# Tuning a minibinder against a flavin reductase-like protein

The target is a flavin reductase like domain-containing protein, and the binder is a 93-residue minibinder.

Target sequence: MDIQWGSEGAHKFTTNVGLITSNGPHGDNIMAAEWTHQISYSPGLIMVNIGFDKATEENIKAGKEFGVSLAAEDQNVVSSVAGGSSGREVDKIAVLKELGVEFYKGKKINALMVKGAAMNVECRLVEAIKLGDHMAFVGEAVEIEVHDKNAVLYHAGRYHKIGEPVQKPDDAERESIKNLVEKHRK

Starting binder: SQRVRVLRKDGKEISEIEFDPNGEEVELVVEIGDNKLDVGVIVWENNGKRFIIVLIYVNDEEVDVFAARLNETQEATVEAGDDEIVVKIEPLD

Folding the sequences together gives this model.
């Protein structure tokens, strides 16, 4: 069975938003990818899931590298422009620059990185895997910049800030759990 | 102050809301047949440049975004089902 975009089931997922930058046959390009995930500590691996026939897919296949900028809580507009359906012929980098967004050239890759993101990771492509209706690009981190900002959350078609932490178990609950864990130790 | 209007293709106004660039963000929600049109209006400032950003959603999915300078008229046309809808920002008279 399918889990369609915009369905009740799909709306239960909460993600960050990766601003995916690349350079290739389409020049410098940017798109928004909600399906951007860390998948390995050592080596550091980031996976981005890109729909077929996107300019980003073609750029990554050709250039074998991409940038990942985790959109910050104040970058929802950047994500909206990057993910817009205005067509493959729109120079979204130029649009964003006119909106006052700044970029820098990657230190290790031939692509731009977004200034002001929560985290910037420059990636070398190590694997491209067809998974259903998306191409999963796995990149090894070759450069990272981390900033004191929260990434924006995406949930059910909307951008959100991180809310209040949920309450921890109290001491009695923690002790009870500890005892049950010991009881079932193999 | 400015206003955001939702118009049918023939120019008939469906809804409007006033927007103060120095005030809070606004949201205009309109039902068009079985479809929900949601229009968010915010001020975006980066690196000394200030814009009004209009975000357009149909059935909770973003379908377009456009920018205008303060007191500039701008518009976009979107589809809501079989209807073509114009979302327009303009100065108040």
């Amino acid at each position: 069975m399918d889990i369609q975009w915009g369905s009740e089931g799909a709306h239960k997922f909460t993600t960050n938003v990766g601003l995916i930058t690349s350079n290739g046959p389409h020049g410098d390009n940017i798109m928004a990818a909600e399906w951007t995930h860390q998948i390995s500590y050592s080596p550091g691996l980031i996976m981005v899931n890109i729909g077929f026939d996107k300019a980003t897919e073609e750029n990554i296949k050709a250039g074998k590298e991409f940038g990942v900028s985790l959109a910050a809580e104040d970058q929802n507009v950047v994500s909206s422009v990057a993910g817009g359906s205005s067509g493959r012929e729109v120079d979204k980098i130029a649009v964003l620059k006119e909106l006052g967004v700044e970029f820098y050239k990657g230190k290790k890759i031939n692509a731009l990185m977004v200034k002001g993101a929560a985290m910037n990771v420059e990636c070398r492509l190590v694997e491209a895997i067809k998974l259903g209706d998306h191409m999963a690009f796995v990149g090894e981190a070759v450069e990272i910049e981390v900033h004191d900002k929260n990434a924006v959350l995406y949930h059910a078609g909307r951008y959100h800030k991180i809310g209040e932490p949920v309450q921890k178990p109290d001491d009695a609950e923690r002790e009870s759990i500890k005892n049950l864990v010991e009881k079932h130790r193999k | 102050s400015q206003r955001v209007r939702v118009l049918r293709k023939d120019g008939k106004e469906i809804s409007e809301i006033e927007f103060d660039p120095n005030g809070e963000e606004v949201e205009l929600v309109v039902e068009i047949g079985d479809n929900k049109l949601d229009v968010g209006v915010i001020v975006w400032e980066n690196n000394g440049k200030r814009f009004i950003i209009v975000l357009i959603y149909v059935n909770d999915e973003e379908v377009d975004v456009f920018a205008a300078r303060l007191n500039e008229t701008q518009e976009a046309t979107v589809e809501a089902g079989d209807d073509e809808i114009v979302v327009k920002i303009e100065p108040l008279d």

The target site centres on a helical surface carrying Val77, Val78, Ser80, Val81 and Leu99. Around it lie the loop from Gly100 to Glu102, the N-terminal Trp5 and Gly6, and Arg158 on a strand.

The starting binder meets this site with a beta sheet. Its Trp44, Phe51, Ile53 and Val65 cover the target's valines and Leu99, while its Glu27, Asp38 and Asp60 form salt bridges with target Arg158.

Each step mutates the parent, the best design so far, and is compared with it. All structures and binding effects here are computed estimates that only experiments could confirm.

## 1. Leu55Phe and Glu61Met

Together, Leu55Phe on strand 5 and Glu61Met on strand 6 are expected to help. Leu55 only grazes target Ser80, whereas the larger phenylalanine rests against it. Position 61 trades a hydrogen bond to target Trp5 for nonpolar contact with Trp5 and Gly6, a natural setting for a flexible methionine. Binder Asn46 also gains a hydrogen bond to the target's Leu99 backbone. Either mutation could account for the gain, and both carry forward.

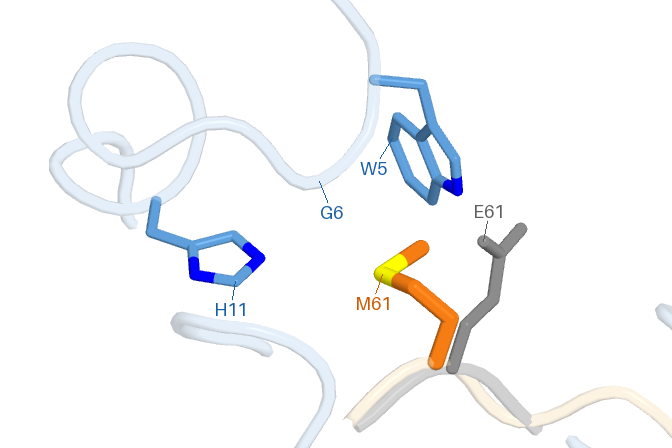
Glu61Met beside target Trp5, Gly6 and His11, with the old side chain gray, the new one orange and target residues blue. In every panel, a dashed line is a polar contact in that particular model; the description keeps to bonds found in a majority of the models.

## 2. Lys49Val and Ala67Gln

With Lys49Val on strand 5 and Ala67Gln on strand 6, the design ranks worse. Both original residues make only glancing contact. Val49 now sits against target Leu99 and Gly100, and Gln67 reaches Leu99. Nearby, binder Asn46 loses its hydrogen bond to the Leu99 backbone, and Asn47 swaps packing against Gly100 for a hydrogen bond. This rearrangement may outweigh the added contact, but the mutations cannot be judged separately. Neither is kept.

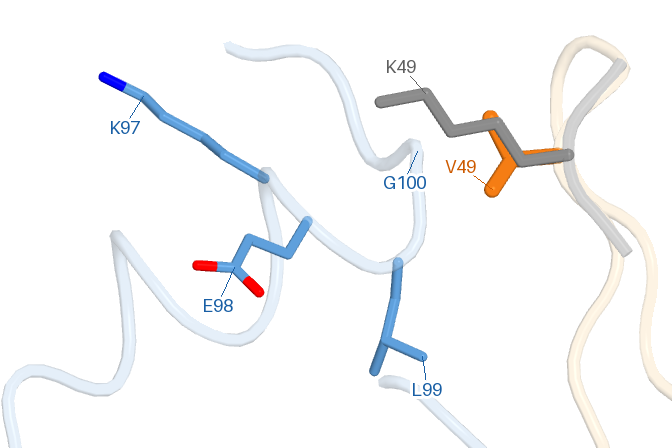
Lys49Val with target Lys97, Glu98, Leu99 and Gly100.

## 3. Asn46Ser

Asn46Ser, on strand 4, ranks better and becomes the parent. Asparagine hydrogen-bonds to the target backbone at Leu99 and Gly100; serine keeps the Gly100 bond and nestles against that residue. Binder Lys49 now lies along target Leu99 and Gly100 and bonds to the Lys97 backbone. The benefit may come from how this whole turn of the binder settles, more than from any single bond.

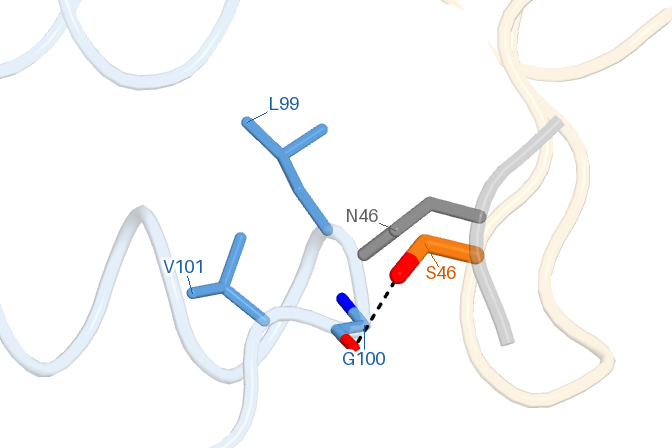
Asn46Ser next to target Leu99, Gly100 and Val101.

## 4. Lys49Gln

Lys49Gln is expected to hurt. Glutamine gives up lysine's hydrogen bond to target Lys97 and its close fit along Leu99 and Gly100, merely brushing the surface. Binder Asn47 and Phe51 also lose their packing against target Glu102 and Glu98, respectively. A polar amide may be a poor substitute for lysine's long hydrocarbon stem, and the parent keeps Lys49.

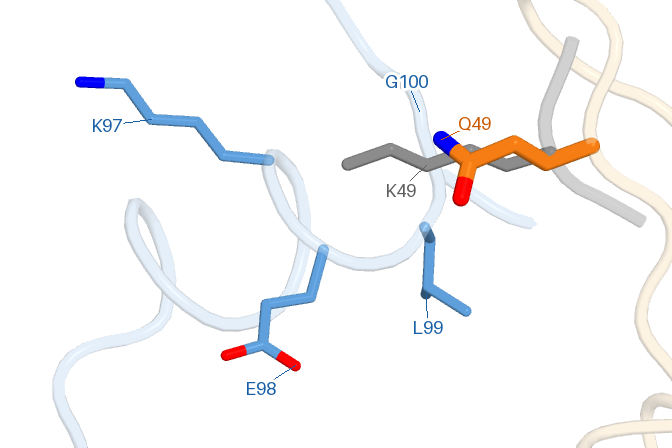
Lys49Gln alongside the target stretch from Lys97 to Gly100.

## 5. Glu62Ile

Glu62Ile, on strand 6, ranks far worse and is dropped. Glutamate hydrogen-bonds to target Ser80, while isoleucine can only lean against it. Covering a hydroxyl with a nonpolar group while removing its bonding partner is a likely source of the penalty.

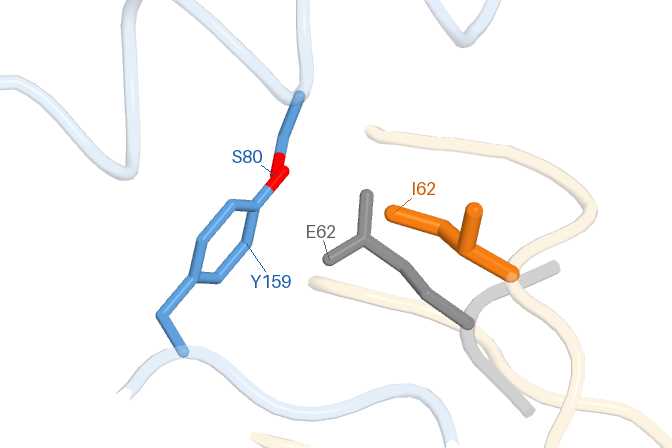
Glu62Ile near target Ser80 and Tyr159.

## 6. Asn47Arg

The loop mutation Asn47Arg is expected to hurt greatly. Asparagine rests against target Gly100 and Glu102; arginine keeps the Gly100 contact and hydrogen-bonds to the Lys97 backbone. The binder shifts as a whole, forming new bonds to the target backbone at Ser85, Leu99 and Gly157, but its Glu27 and Asp38 lose their salt bridges to Arg158. The new bonds apparently do not make up for the original placement, so Asn47 stays.

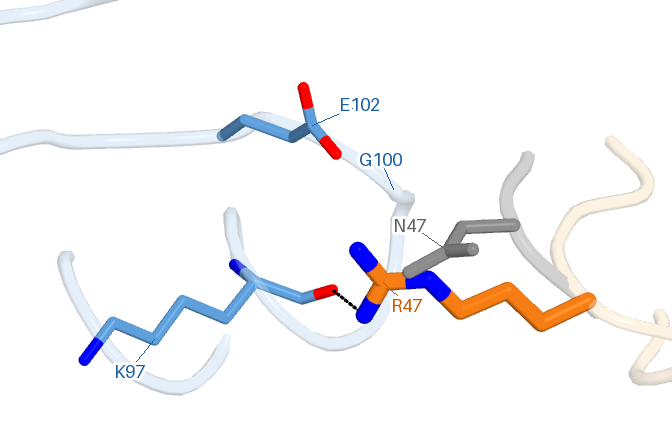
Asn47Arg with target Lys97, Gly100 and Glu102, the old binder overlaid on the new pose.

## 7. Ala67Thr

Ala67Thr ranks far worse than the parent. Alanine lightly touches target Leu99, and threonine makes similarly faint contact with Val95. Yet the binder moves again, gaining hydrogen bonds to target Ser85 and Gly157 while its Glu27 and Asp38 let go of Arg158. The local contacts do not explain the shift, though a branched side chain may fit poorly here. Ala67 is retained.

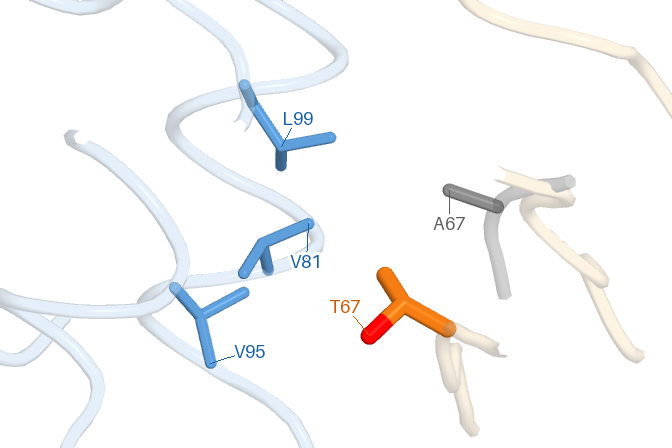
Ala67Thr among target Val81, Val95 and Leu99.

## 8. Ser46Asn and Met61Gly

Combining Ser46Asn with Met61Gly is expected to hurt substantially. Asn46 holds target Gly100 much as serine does, but binder Lys49 loses its contacts with Lys97, Leu99 and Gly100. Glycine has no side chain to replace methionine's contact with target Trp5, Gly6 and His11. Step 3 already favors serine over asparagine, and the larger difference here suggests that removing methionine adds to the cost. The parent is unchanged.

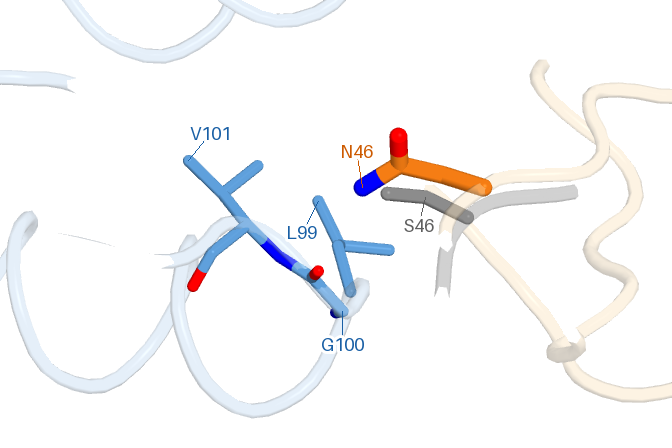
Ser46Asn beside target Leu99, Gly100 and Val101.

## 9. Lys49Leu

Lys49Leu ranks about level with the parent and is not adopted. Leucine cannot hydrogen-bond to target Lys97 and only skims Glu98, Leu99 and Gly100, so lysine's bond seems dispensable. Since glutamine fares worse with similarly sparse contacts, hydrocarbon character may matter at this position.

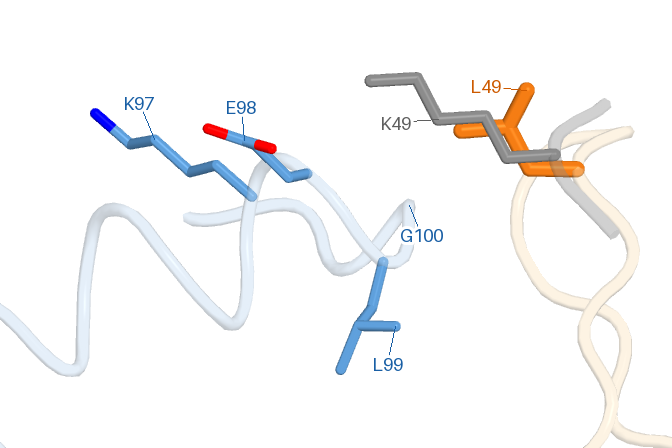
Lys49Leu facing target Lys97, Glu98, Leu99 and Gly100.

## 10. Ile53Phe and Met61Glu

The pair Ile53Phe and Met61Glu ranks far worse. On strand 5, phenylalanine keeps isoleucine's contact with target Val77 and extends to Leu99, while binder Lys49 and Phe51 lose their packing against Leu99 and Glu98, respectively. Glu61 hardly reaches target Trp5, where methionine covers Trp5, Gly6 and His11. Crowding by the ring, loss of the methionine or both could be responsible, and both mutations are discarded.

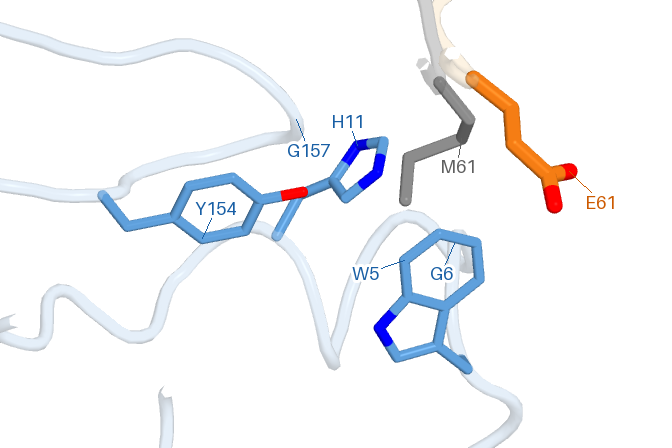
Met61Glu with target Trp5, Gly6, His11, Tyr154 and Gly157.

## 11. Phe51Gln

On strand 5, Phe51Gln is expected to hurt. The aromatic ring lies across target Glu98 and Leu99, and glutamine replaces that contact with a hydrogen bond to the Glu98 backbone. Nonpolar coverage appears to be worth more here than the polar link, and Phe51 remains.

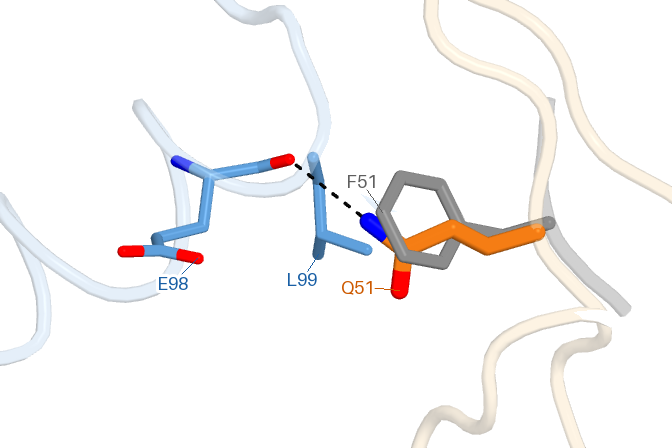
Phe51Gln beside target Glu98 and Leu99.

## 12. Ile42Met

Ile42Met, on strand 4, is expected to help and is carried forward. Isoleucine scarcely reaches target Val77, while methionine sits firmly against it. The longer, unbranched side chain probably fills spare room over this hydrophobic part of the helix.

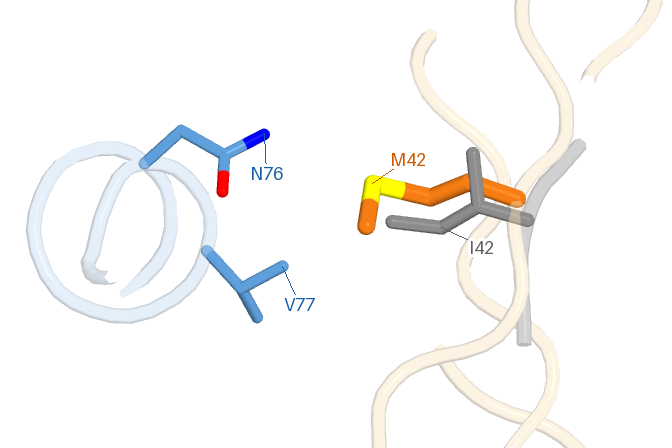
Ile42Met next to target Asn76 and Val77.

## 13. Glu62Asp

Glu62Asp ranks worse, so glutamate stays. Aspartate has the same charge but is a methylene shorter, and it hydrogen-bonds to target Tyr154 in place of Ser80. Taken with step 5, this suggests that the position needs both a polar tip and enough length to reach Ser80.

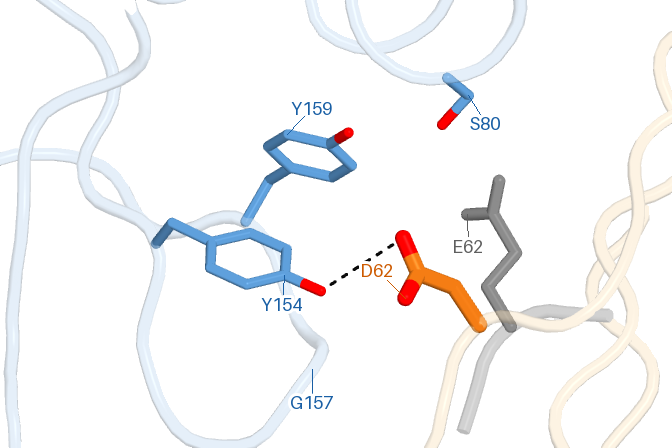
Glu62Asp with target Ser80, Tyr154, Gly157 and Tyr159.

## 14. Asp60Gln

Asp60Gln is expected to make little difference. Although this loop aspartate forms a salt bridge with target Arg158 in the starting design, in the current parent it is only loosely near His11, Ala156, Gly157 and Arg158. Glutamine is just as peripheral, which may be why losing the charge is tolerated. The parent keeps Asp60.

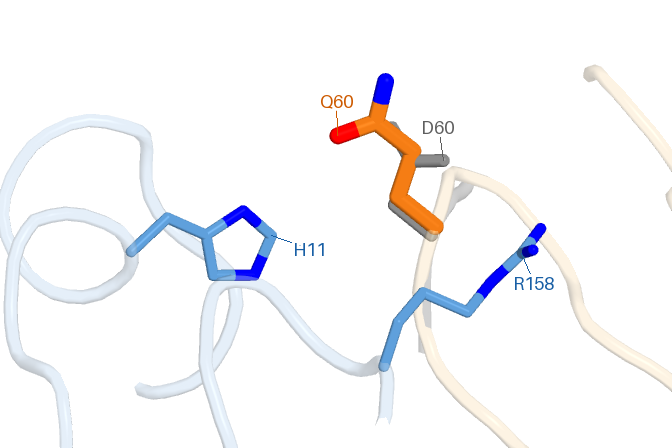
Asp60Gln near target His11 and Arg158.

## 15. Leu92Ala

Leu92Ala leaves the ranking essentially unchanged and is not kept. The position lies in the binder's C-terminal loop, where neither side chain makes lasting contact with the target.

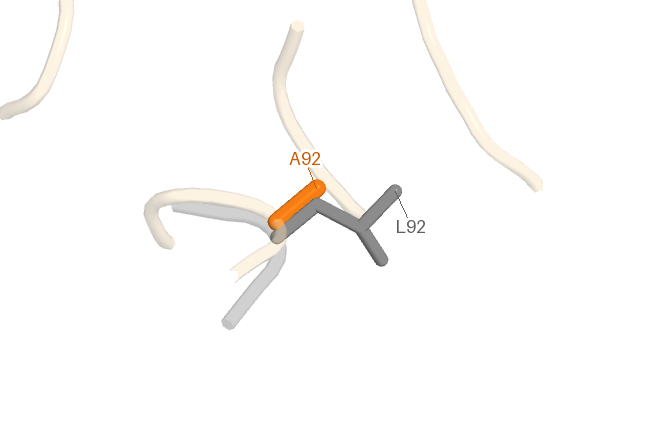
Leu92Ala, with no target residue close enough to draw.

## 16. Ser46His

With Ser46His, the design ranks about the same. Histidine stays against target Gly100 but lacks serine's hydrogen bond. Binder Lys49 loses its bond to target Lys97, and Asn47 and Phe51 loosen from Glu102 and Glu98. The contacts do not explain why these losses are tolerated, but neither small size nor the Gly100 bond seems required. Ser46 stays in the parent.

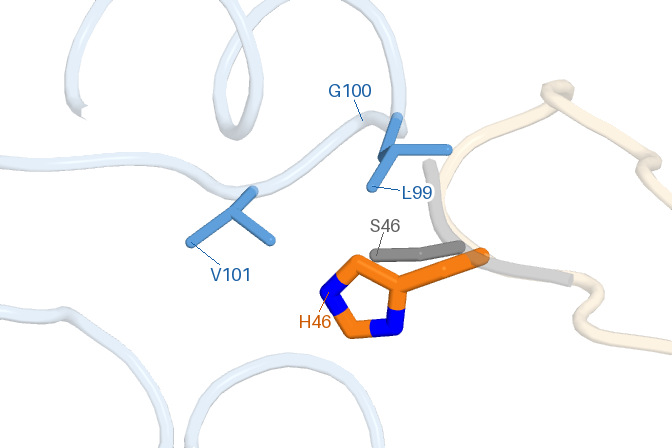
Ser46His alongside target Leu99, Gly100 and Val101.

## 17. Tyr57Glu

Tyr57Glu, on strand 5, is expected to hurt severely and is rejected. Tyrosine lies against target Arg158; glutamate also touches it and adds a salt bridge. That arginine already pairs with binder Glu27 and Asp38, so another carboxylate may crowd like charges together while removing a flat aromatic surface that suits arginine.

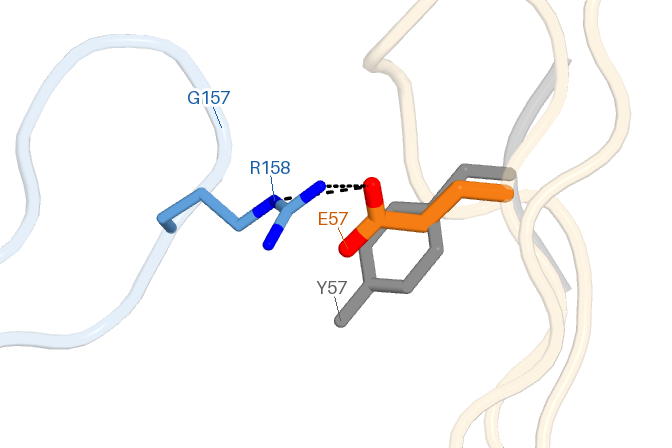
Tyr57Glu beside target Gly157 and Arg158.

## 18. Ile53Gln

Ile53Gln ranks far worse, and the parent stands. Isoleucine rests on target Val77, but the mutant cannot be placed reliably on the target, so its contacts are unknown. A polar amide plausibly disrupts the hydrophobic centre of the interface.

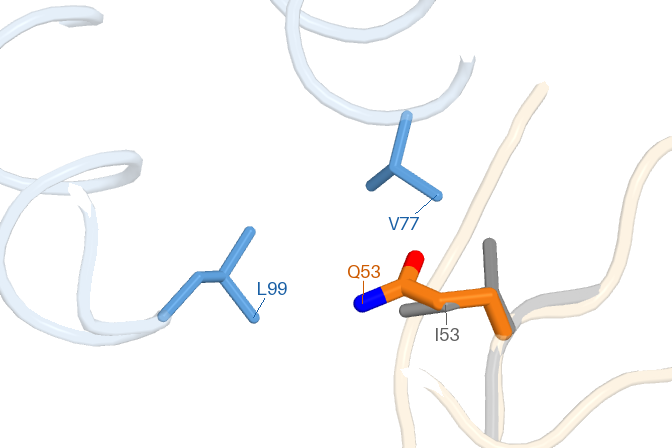
Ile53Gln with target Val77 and Leu99.

## The resulting design

The best design is the parent from step 12, carrying Ile42Met, Asn46Ser, Leu55Phe and Glu61Met. It ranks far better than the start, and its interface is predicted with confidence.

Final binder: SQRVRVLRKDGKEISEIEFDPNGEEVELVVEIGDNKLDVGVMVWESNGKRFIIVFIYVNDMEVDVFAARLNETQEATVEAGDDEIVVKIEPLD

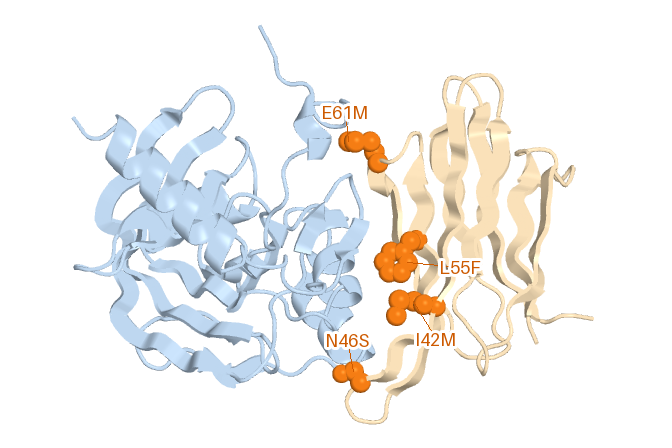
The whole final complex, with the target pale blue, the binder pale orange and side chains that differ from the start as orange spheres.

## What this target wants from a binder

The predictions favor a hydrophobic sheet face over the target's helices. Binder Met42, Trp44 and Ile53 gather around target Val77, Trp44 and Phe51 cover Leu99, and Phe55 and Val65 meet the Ser80 and Val81 region. Methionine's reach is favored at position 42. Methionine also appears to suit position 61, against target Trp5, although neither it nor Phe55 is tested alone.

The favored polar contacts are specific. Binder Glu62 has the length to bond with target Ser80, and target Arg158 is met by the acidic Glu27 and Asp38 together with the aromatic Tyr57. Near target Gly100 there is more freedom, with serine or histidine serving at binder position 46, and lysine or leucine at 49. Positions 60 and 92 tolerate the mutations tried.

The predictions disfavor glutamine at binder positions 49, 51 and 53, a shorter or nonpolar residue at 62, and another acid at 57. They also disfavor Arg47 and Thr67, which shift the binder and break its salt bridges to target Arg158. An added hydrogen bond or salt bridge is not expected to help when it costs this established fit.